User: The target is a cyclophilin TM1367-like domain-containing protein.

Target sequence: MGDRVSNDHPSVRTVRTTLAETATGVRLEIPAADRDAIPVEEVVRLVLDGDELFARPERALTGEDVSIPGVYDSPRFARAPGDGEDRLSSWIDNHDVRVGGSVLLDVVEPDFLYGLRAPGETAVYEAREPPSDSLASIAEDLDESR

Starting binder: SKYEEIKEAFYEALKKLIGENYAEALLELVDYERVDLSRTKSREEAYEEALKNLSKIVKILENIKDEELRKKKVERLKYYIEEEAKKYGLKINQ

In silico complex, binder last:
Amino acid sequence: MGDRVSNDHPSVRTVRTTLAETATGVRLEIPAADRDAIPVEEVVRLVLDGDELFARPERALTGEDVSIPGVYDSPRFARAPGDGEDRLSSWIDNHDVRVGGSVLLDVVEPDFLYGLRAPGETAVYEAREPPSDSLASIAEDLDESR
Amino acid sequence: SKYEEIKEAFYEALKKLIGENYAEALLELVDYERVDLSRTKSREEAYEEALKNLSKIVKILENIKDEELRKKKVERLKYYIEEEAKKYGLKINQ
């Protein structure tokens, strides 16, 4: 159905990020030279261990720093985590990444699909089938006279 | 941001039409659609299209004068919201 793309495919850009600790957990810091790799203040899809999840990269109000403050099960949690589970924290524990250590960010499809790997790990990404329904289809059904 | 302000205006209209829980769920689905549209569209285009689709839904319901038909369309919309929510694991509190 969908094509598979490995992390070493020529179309995949890989960026080295650094794990940092915060007061409430962890975040990934993206080097300034690579800040164009991922959009900021927008929710993107991000794969952890084959699970398609969501993240919202941030930047300082006036700064150039970009970071990923967590990874969540829905766009809503990615925008406003609240009590949502931060899947990045558990992933870090399971993959033996230490504060100050590297986490690889794969740009699988720019502006749309990303992935995380510990150094030395490989990943294969599958193109996701498009959603079956859309809001436009719903509107068309509602617009029917009956 | 401008897009968040527009979404908030739609949320207020949707609360009156379909209730708070379904309005929240529909706005979450708009966020999912915006993310998926970014596969083939720019950020601005994805936001504009997702909000345009939301606007169509609201205008259709607001323009129905027949109360019984409007109630039927509202129930149909709630069904679609529930079905889409299942695909993403969204829970509609009620």

All structures and binding effects are predictions, not measurements, and may be mistaken. What does Y32->R/R39->K do to the binder?

Expert: Predicted affinity falls. Y32 rests against target F54, S74 and P75, whereas R32 meets F112. K39 loses both the salt bridge to target E109 and the F112 contact that R39 makes. Either substitution could be responsible.

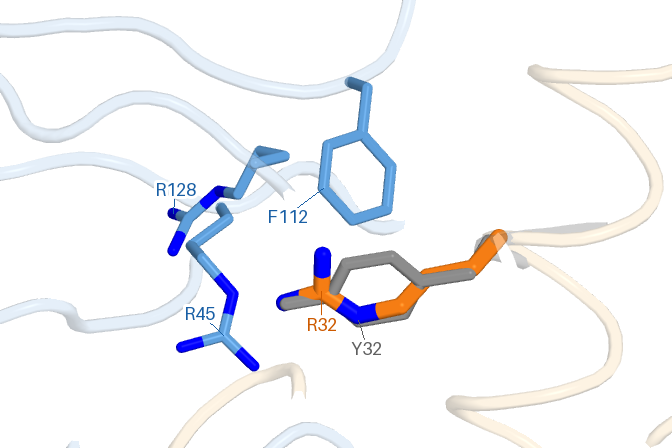
Y32->R is shown near target R45, F112 and R128, with the old side chain gray, the new one orange and target residues blue. Each close-up shows one of several predicted models, with close polar atoms joined by dashes; the text follows the consensus of the predictions, so the two can differ.

User: What about E28->D/D31->E?

Expert: This variant scores below the baseline, still the starting design. D28 gains a hydrogen bond to the backbone of target R76. E31 stays against target P75 but loses the salt bridge to R79, which may outweigh that gain.

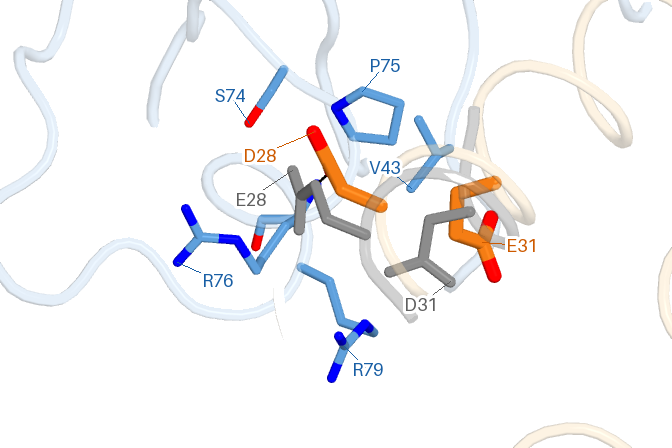
E28->D/D31->E is shown with target P75, R76 and R79.

User: And R39->K/K87->E?

Expert: The pair is predicted to be very damaging. K39 again lets go of target E109 and F112, suggesting that positive charge alone cannot replace arginine's broad, flat tip. Binder position 87 only grazes the target before and after, so its share is unclear.

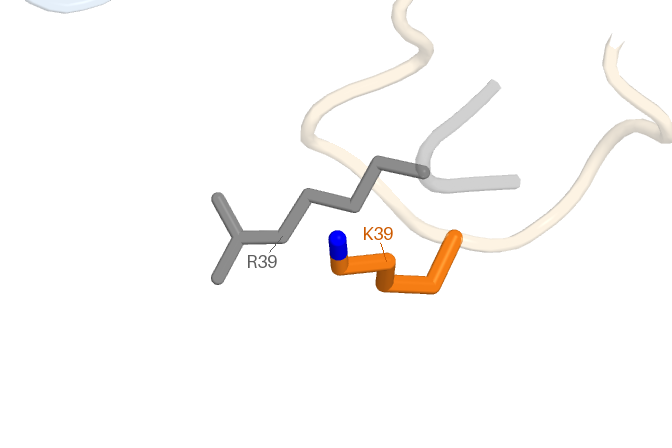
R39->K is shown with no target residue close enough to draw.

User: How does V30->M/I57->F fare?

Expert: Predicted affinity is lower. M30 keeps valine's contact with target L135. F57 still meets target L135, I138 and A139 but loses L142, so a rigid ring may fit this helix less well than isoleucine.

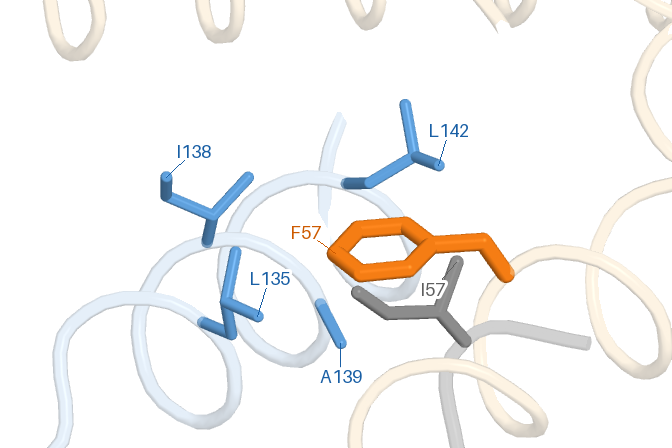
I57->F is shown with target L135, I138, A139 and L142.

User: What happens with D36->Y/R43->V?

Expert: It scores below the baseline. The salt bridges from D36 to target R45 and from R43 to target E42 disappear. Y36 lies against target P130 and S132, apparently too little compensation, and V43 finds no lasting partner.

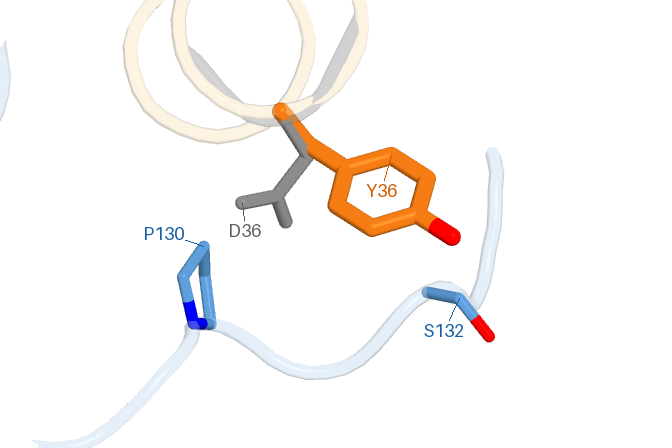
D36->Y is shown with target P130 and S132.

User: And E28->Y/E33->F?

Expert: Predicted affinity falls. Y28 reaches target F54 and P75, and F33 touches target P131 and L135. Phenylalanine, however, loses the hydrogen bond from E33 to the target L135 backbone, a plausible cost.

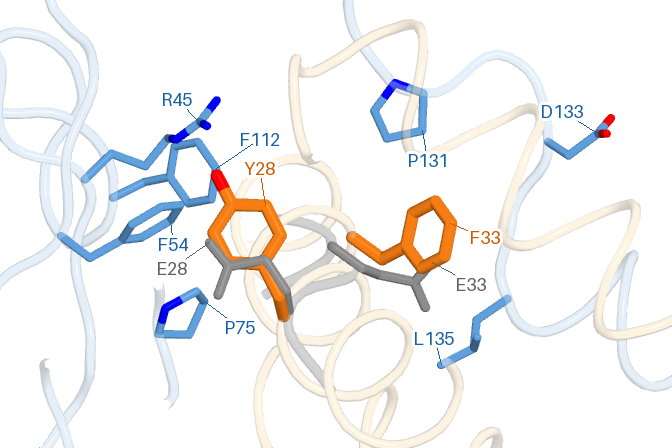
E28->Y/E33->F is shown with target F54, P75, P131 and L135.

User: What does Y47->W/E84->L do?

Expert: Predicted affinity rises, and this variant becomes the baseline. E84 sits beside another negative charge, target D133. Leucine probably relieves that repulsion while adding nonpolar contact with target P131. Y47 only brushes target E42 and W47 has no stable contact here, so its contribution is uncertain.

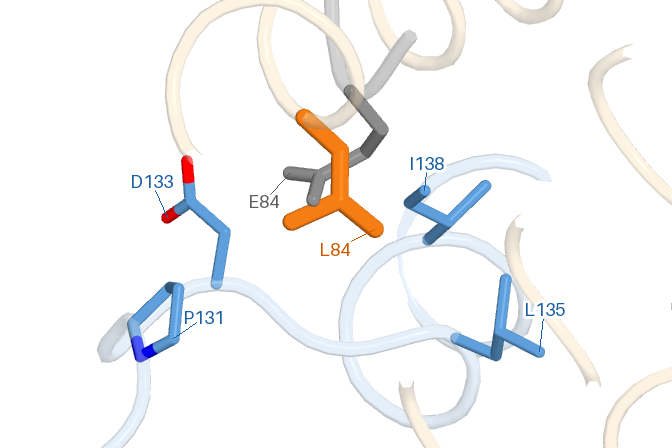
E84->L is shown with target P131 and D133.

User: How about E33->G/R76->K?

Expert: It is predicted to be damaging, and the binder shifts on the target. Glycine gives up the hydrogen bond to target L135. Binder K76 still touches target L142 but lacks arginine's salt bridge to target D141. Both losses may matter.

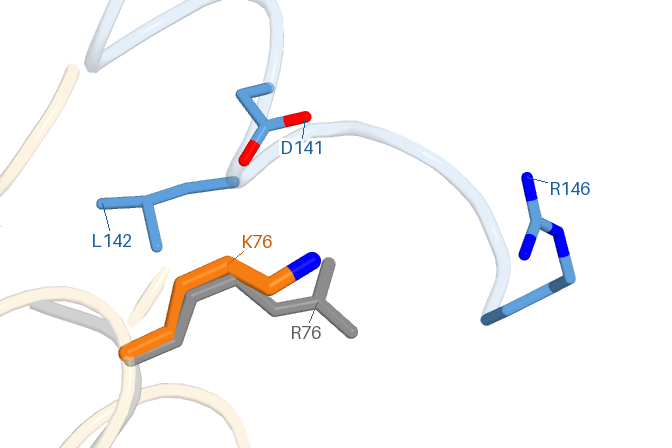
Binder R76->K is shown with target D141, L142 and R146.

User: And Y32->R/W47->Y?

Expert: This scores far below the baseline. R32 leaves the target's F54 and P75 patch for E109 and F112, while Y47 hydrogen-bonds to target E42. The binder moves and its D31 loses target P75 and R79, so the new polar contacts seem a poor trade.

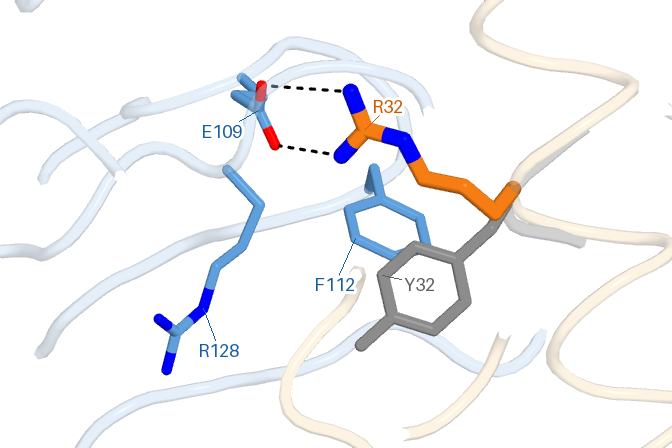
Y32->R is shown with target E109, F112 and R128.

User: What about E33->R/R39->A?

Expert: Predicted affinity falls sharply. R33 loses the hold on target L135 and only skims P131, while A39 is too short to reach target E109 or F112. Both substitutions remove likely anchors.

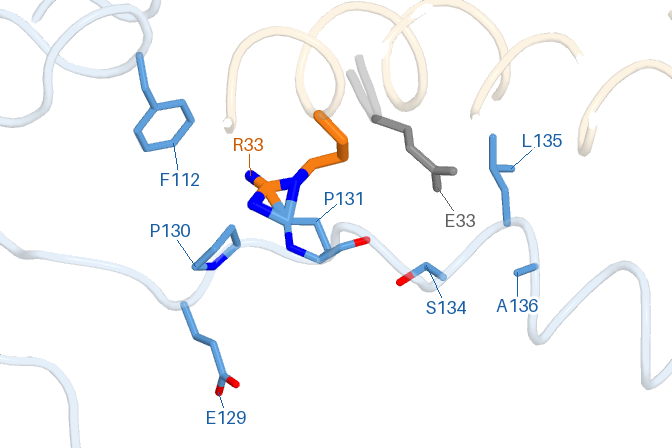
E33->R is shown with target P131, S134 and L135.

User: How does S38->V/Y80->L fare?

Expert: It is predicted to be advantageous, and both substitutions join the baseline. V38 settles against target F112, which serine hardly reaches. L80 keeps contact with target I138 and D141 without tyrosine's hydrogen bond to D141. Better nonpolar fit may explain the gain, though binder R43 also switches its salt bridge from target E42 to D111.

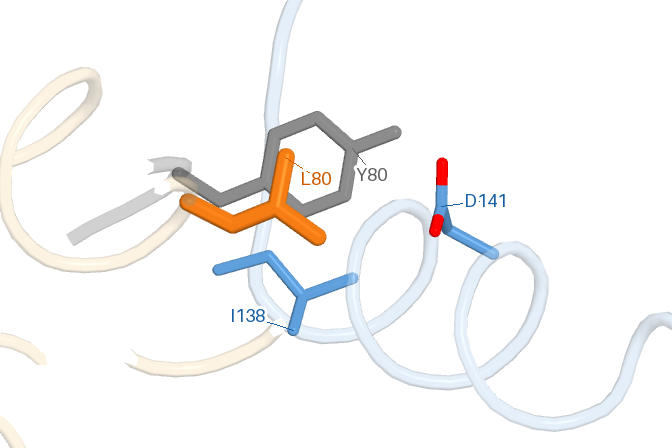
Y80->L is shown with target I138 and D141.

User: And Y32->F/L84->R?

Expert: Predicted affinity is lower. F32 preserves the ring's contacts with target F54 and P75. R84 gains a salt bridge to target D133 and a hydrogen bond to S137 but leaves P131. These polar bonds may not repay the cost of stripping water from arginine.

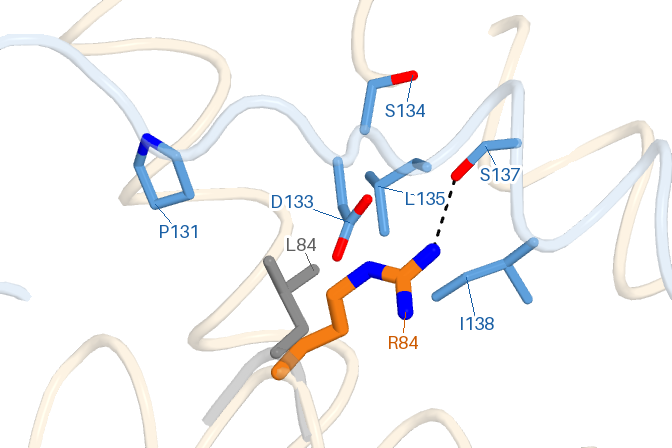
L84->R is shown with target P131, D133, S137 and I138.

User: What happens with K7->D/L27->E?

Expert: The variant scores below the baseline. D7 removes a positive charge near target R79, and binder position 27 has no persistent target contact either way. Binder W47 loses a hydrogen bond to target E42, but the contacts offer no clear explanation.

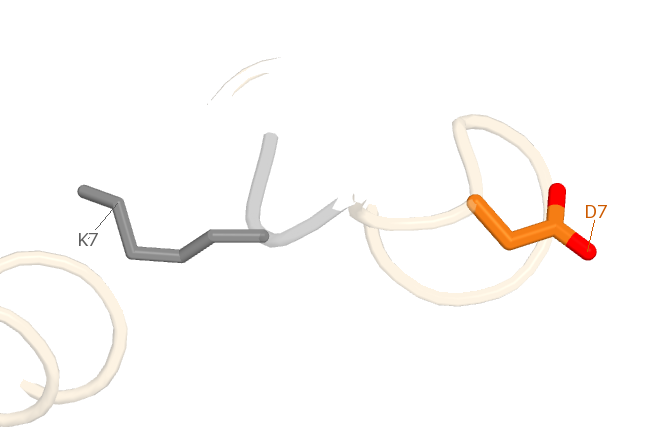
K7->D is shown with no target residue near enough to draw.

User: What about L27->I/D31->E?

Expert: The pair is predicted to be tolerated, with little change, and the baseline stays. I27, like leucine, makes no lasting target contact. E31 keeps aspartate's contact with target P75 and its salt bridge to R79.

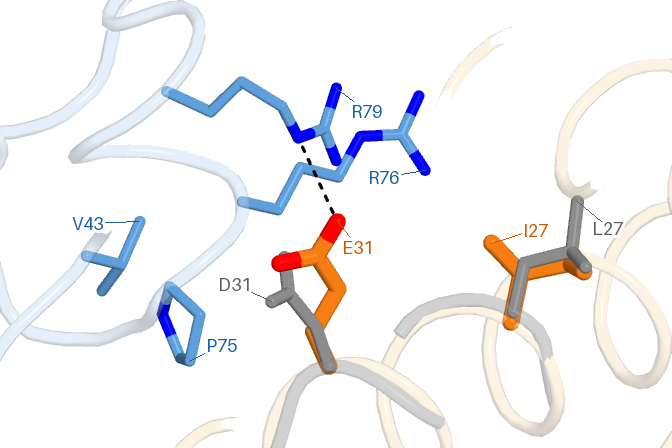
L27->I/D31->E is shown with target V43, P75, R76 and R79.

User: And D31->E/V35->L?

Expert: Predicted affinity rises greatly, making this the baseline. V35 touches target V43 and R45, whereas the longer L35 nestles among V43, V44, F54 and P75 and forms a backbone hydrogen bond with R45. E31 keeps its bridge to target R79 and adds contact with V43. Since D31->E brings no gain in its other pairings, leucine filling this nonpolar patch is the likelier cause, though the two may cooperate.

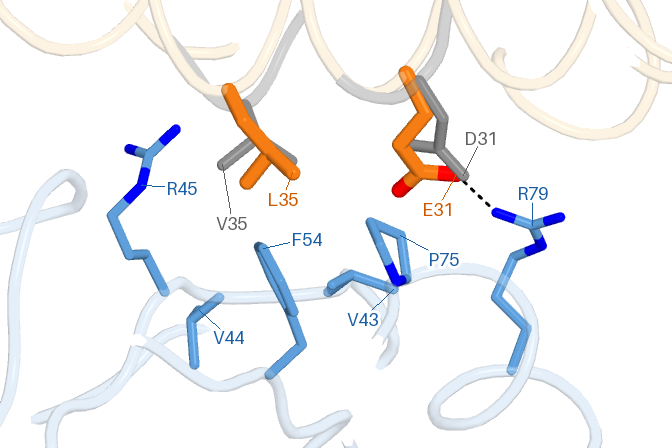
D31->E/V35->L is shown with target V43, V44, R45, F54, P75 and R79.

User: What does K7->L/K56->R do?

Expert: Predicted affinity is about unchanged, so neither substitution is kept. L7 removes the like charge beside target R79, and R56 adds target E140 to lysine's contact with A139. Both positions may be peripheral to binding.

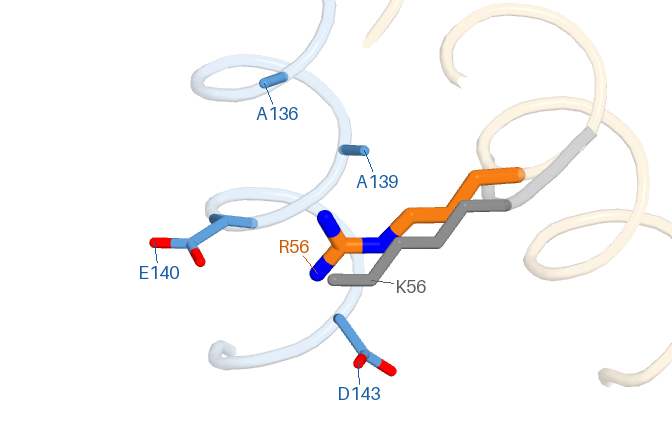
K56->R is shown with target A139 and E140.

User: How about L29->V/E33->R?

Expert: It scores far below the baseline. Binder position 29 only grazes target L135 either way. R33 forms a salt bridge with target D133 but abandons L135, as does binder I57. The new bridge seems no substitute for that grip.

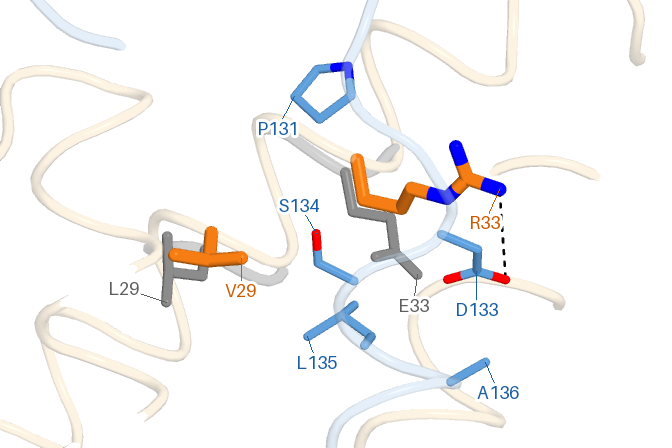
L29->V/E33->R is shown with target D133 and L135.

User: And L29->E/L84->V?

Expert: Predicted affinity is much lower. E29 puts a charge against the nonpolar target L135, and the shorter V84 loses leucine's contacts with target P131, D133 and S134. Binder I57 also slips off target L135. Either substitution could be costly.

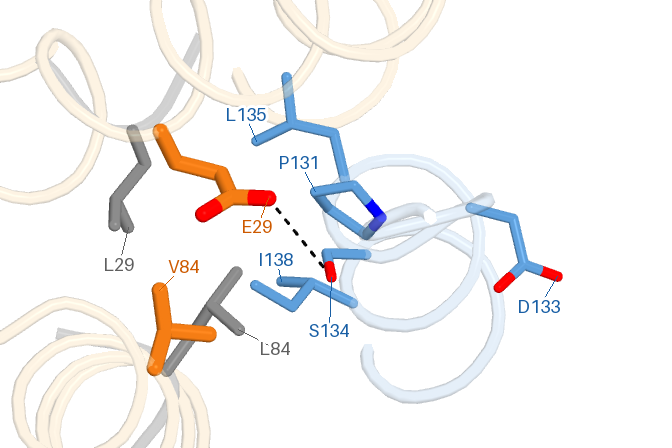
L29->E/L84->V is shown with target P131, D133, S134, L135 and I138.

User: Which design is best overall, and what does this target want from a binder?

Expert: The best carries D31->E/V35->L/S38->V/Y47->W/Y80->L/E84->L. Its predicted affinity is far higher than the starting design's, and its interface is modelled with confidence.

Final binder: SKYEEIKEAFYEALKKLIGENYAEALLELVEYERLDLVRTKSREEAWEEALKNLSKIVKILENIKDEELRKKKVERLKYLIEELAKKYGLKINQ

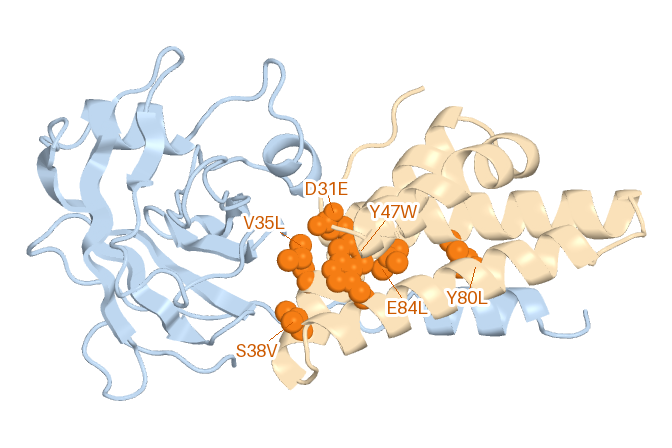
The whole final complex is shown with the target pale blue, the binder pale orange and side chains that differ from the start as orange spheres.

Because the substitutions come in pairs, individual roles are inferred. The predictions favor nonpolar side chains sized to fit: in the binder's second helix, leucine at 35 against target V43, V44, F54 and P75, tyrosine at 32 beside target P75, and valine at 38 on target F112. Binder I57, I60, L77 and L80 cover the target helix from L135 to L142, and leucine at 84 reaches target P131.

They also favor keeping particular polar links: binder E33 to the target L135 backbone, R39 to target E109, D36 to target R45, an acid at 31 to target R79, and binder R76 to target D141.

They disfavor variants that replace binder E33 or R39, put arginine at 32 or a ring at 57, add charge at 29, or make 84 charged or shorter. A new salt bridge appears to be a poor exchange when it costs existing nonpolar contact.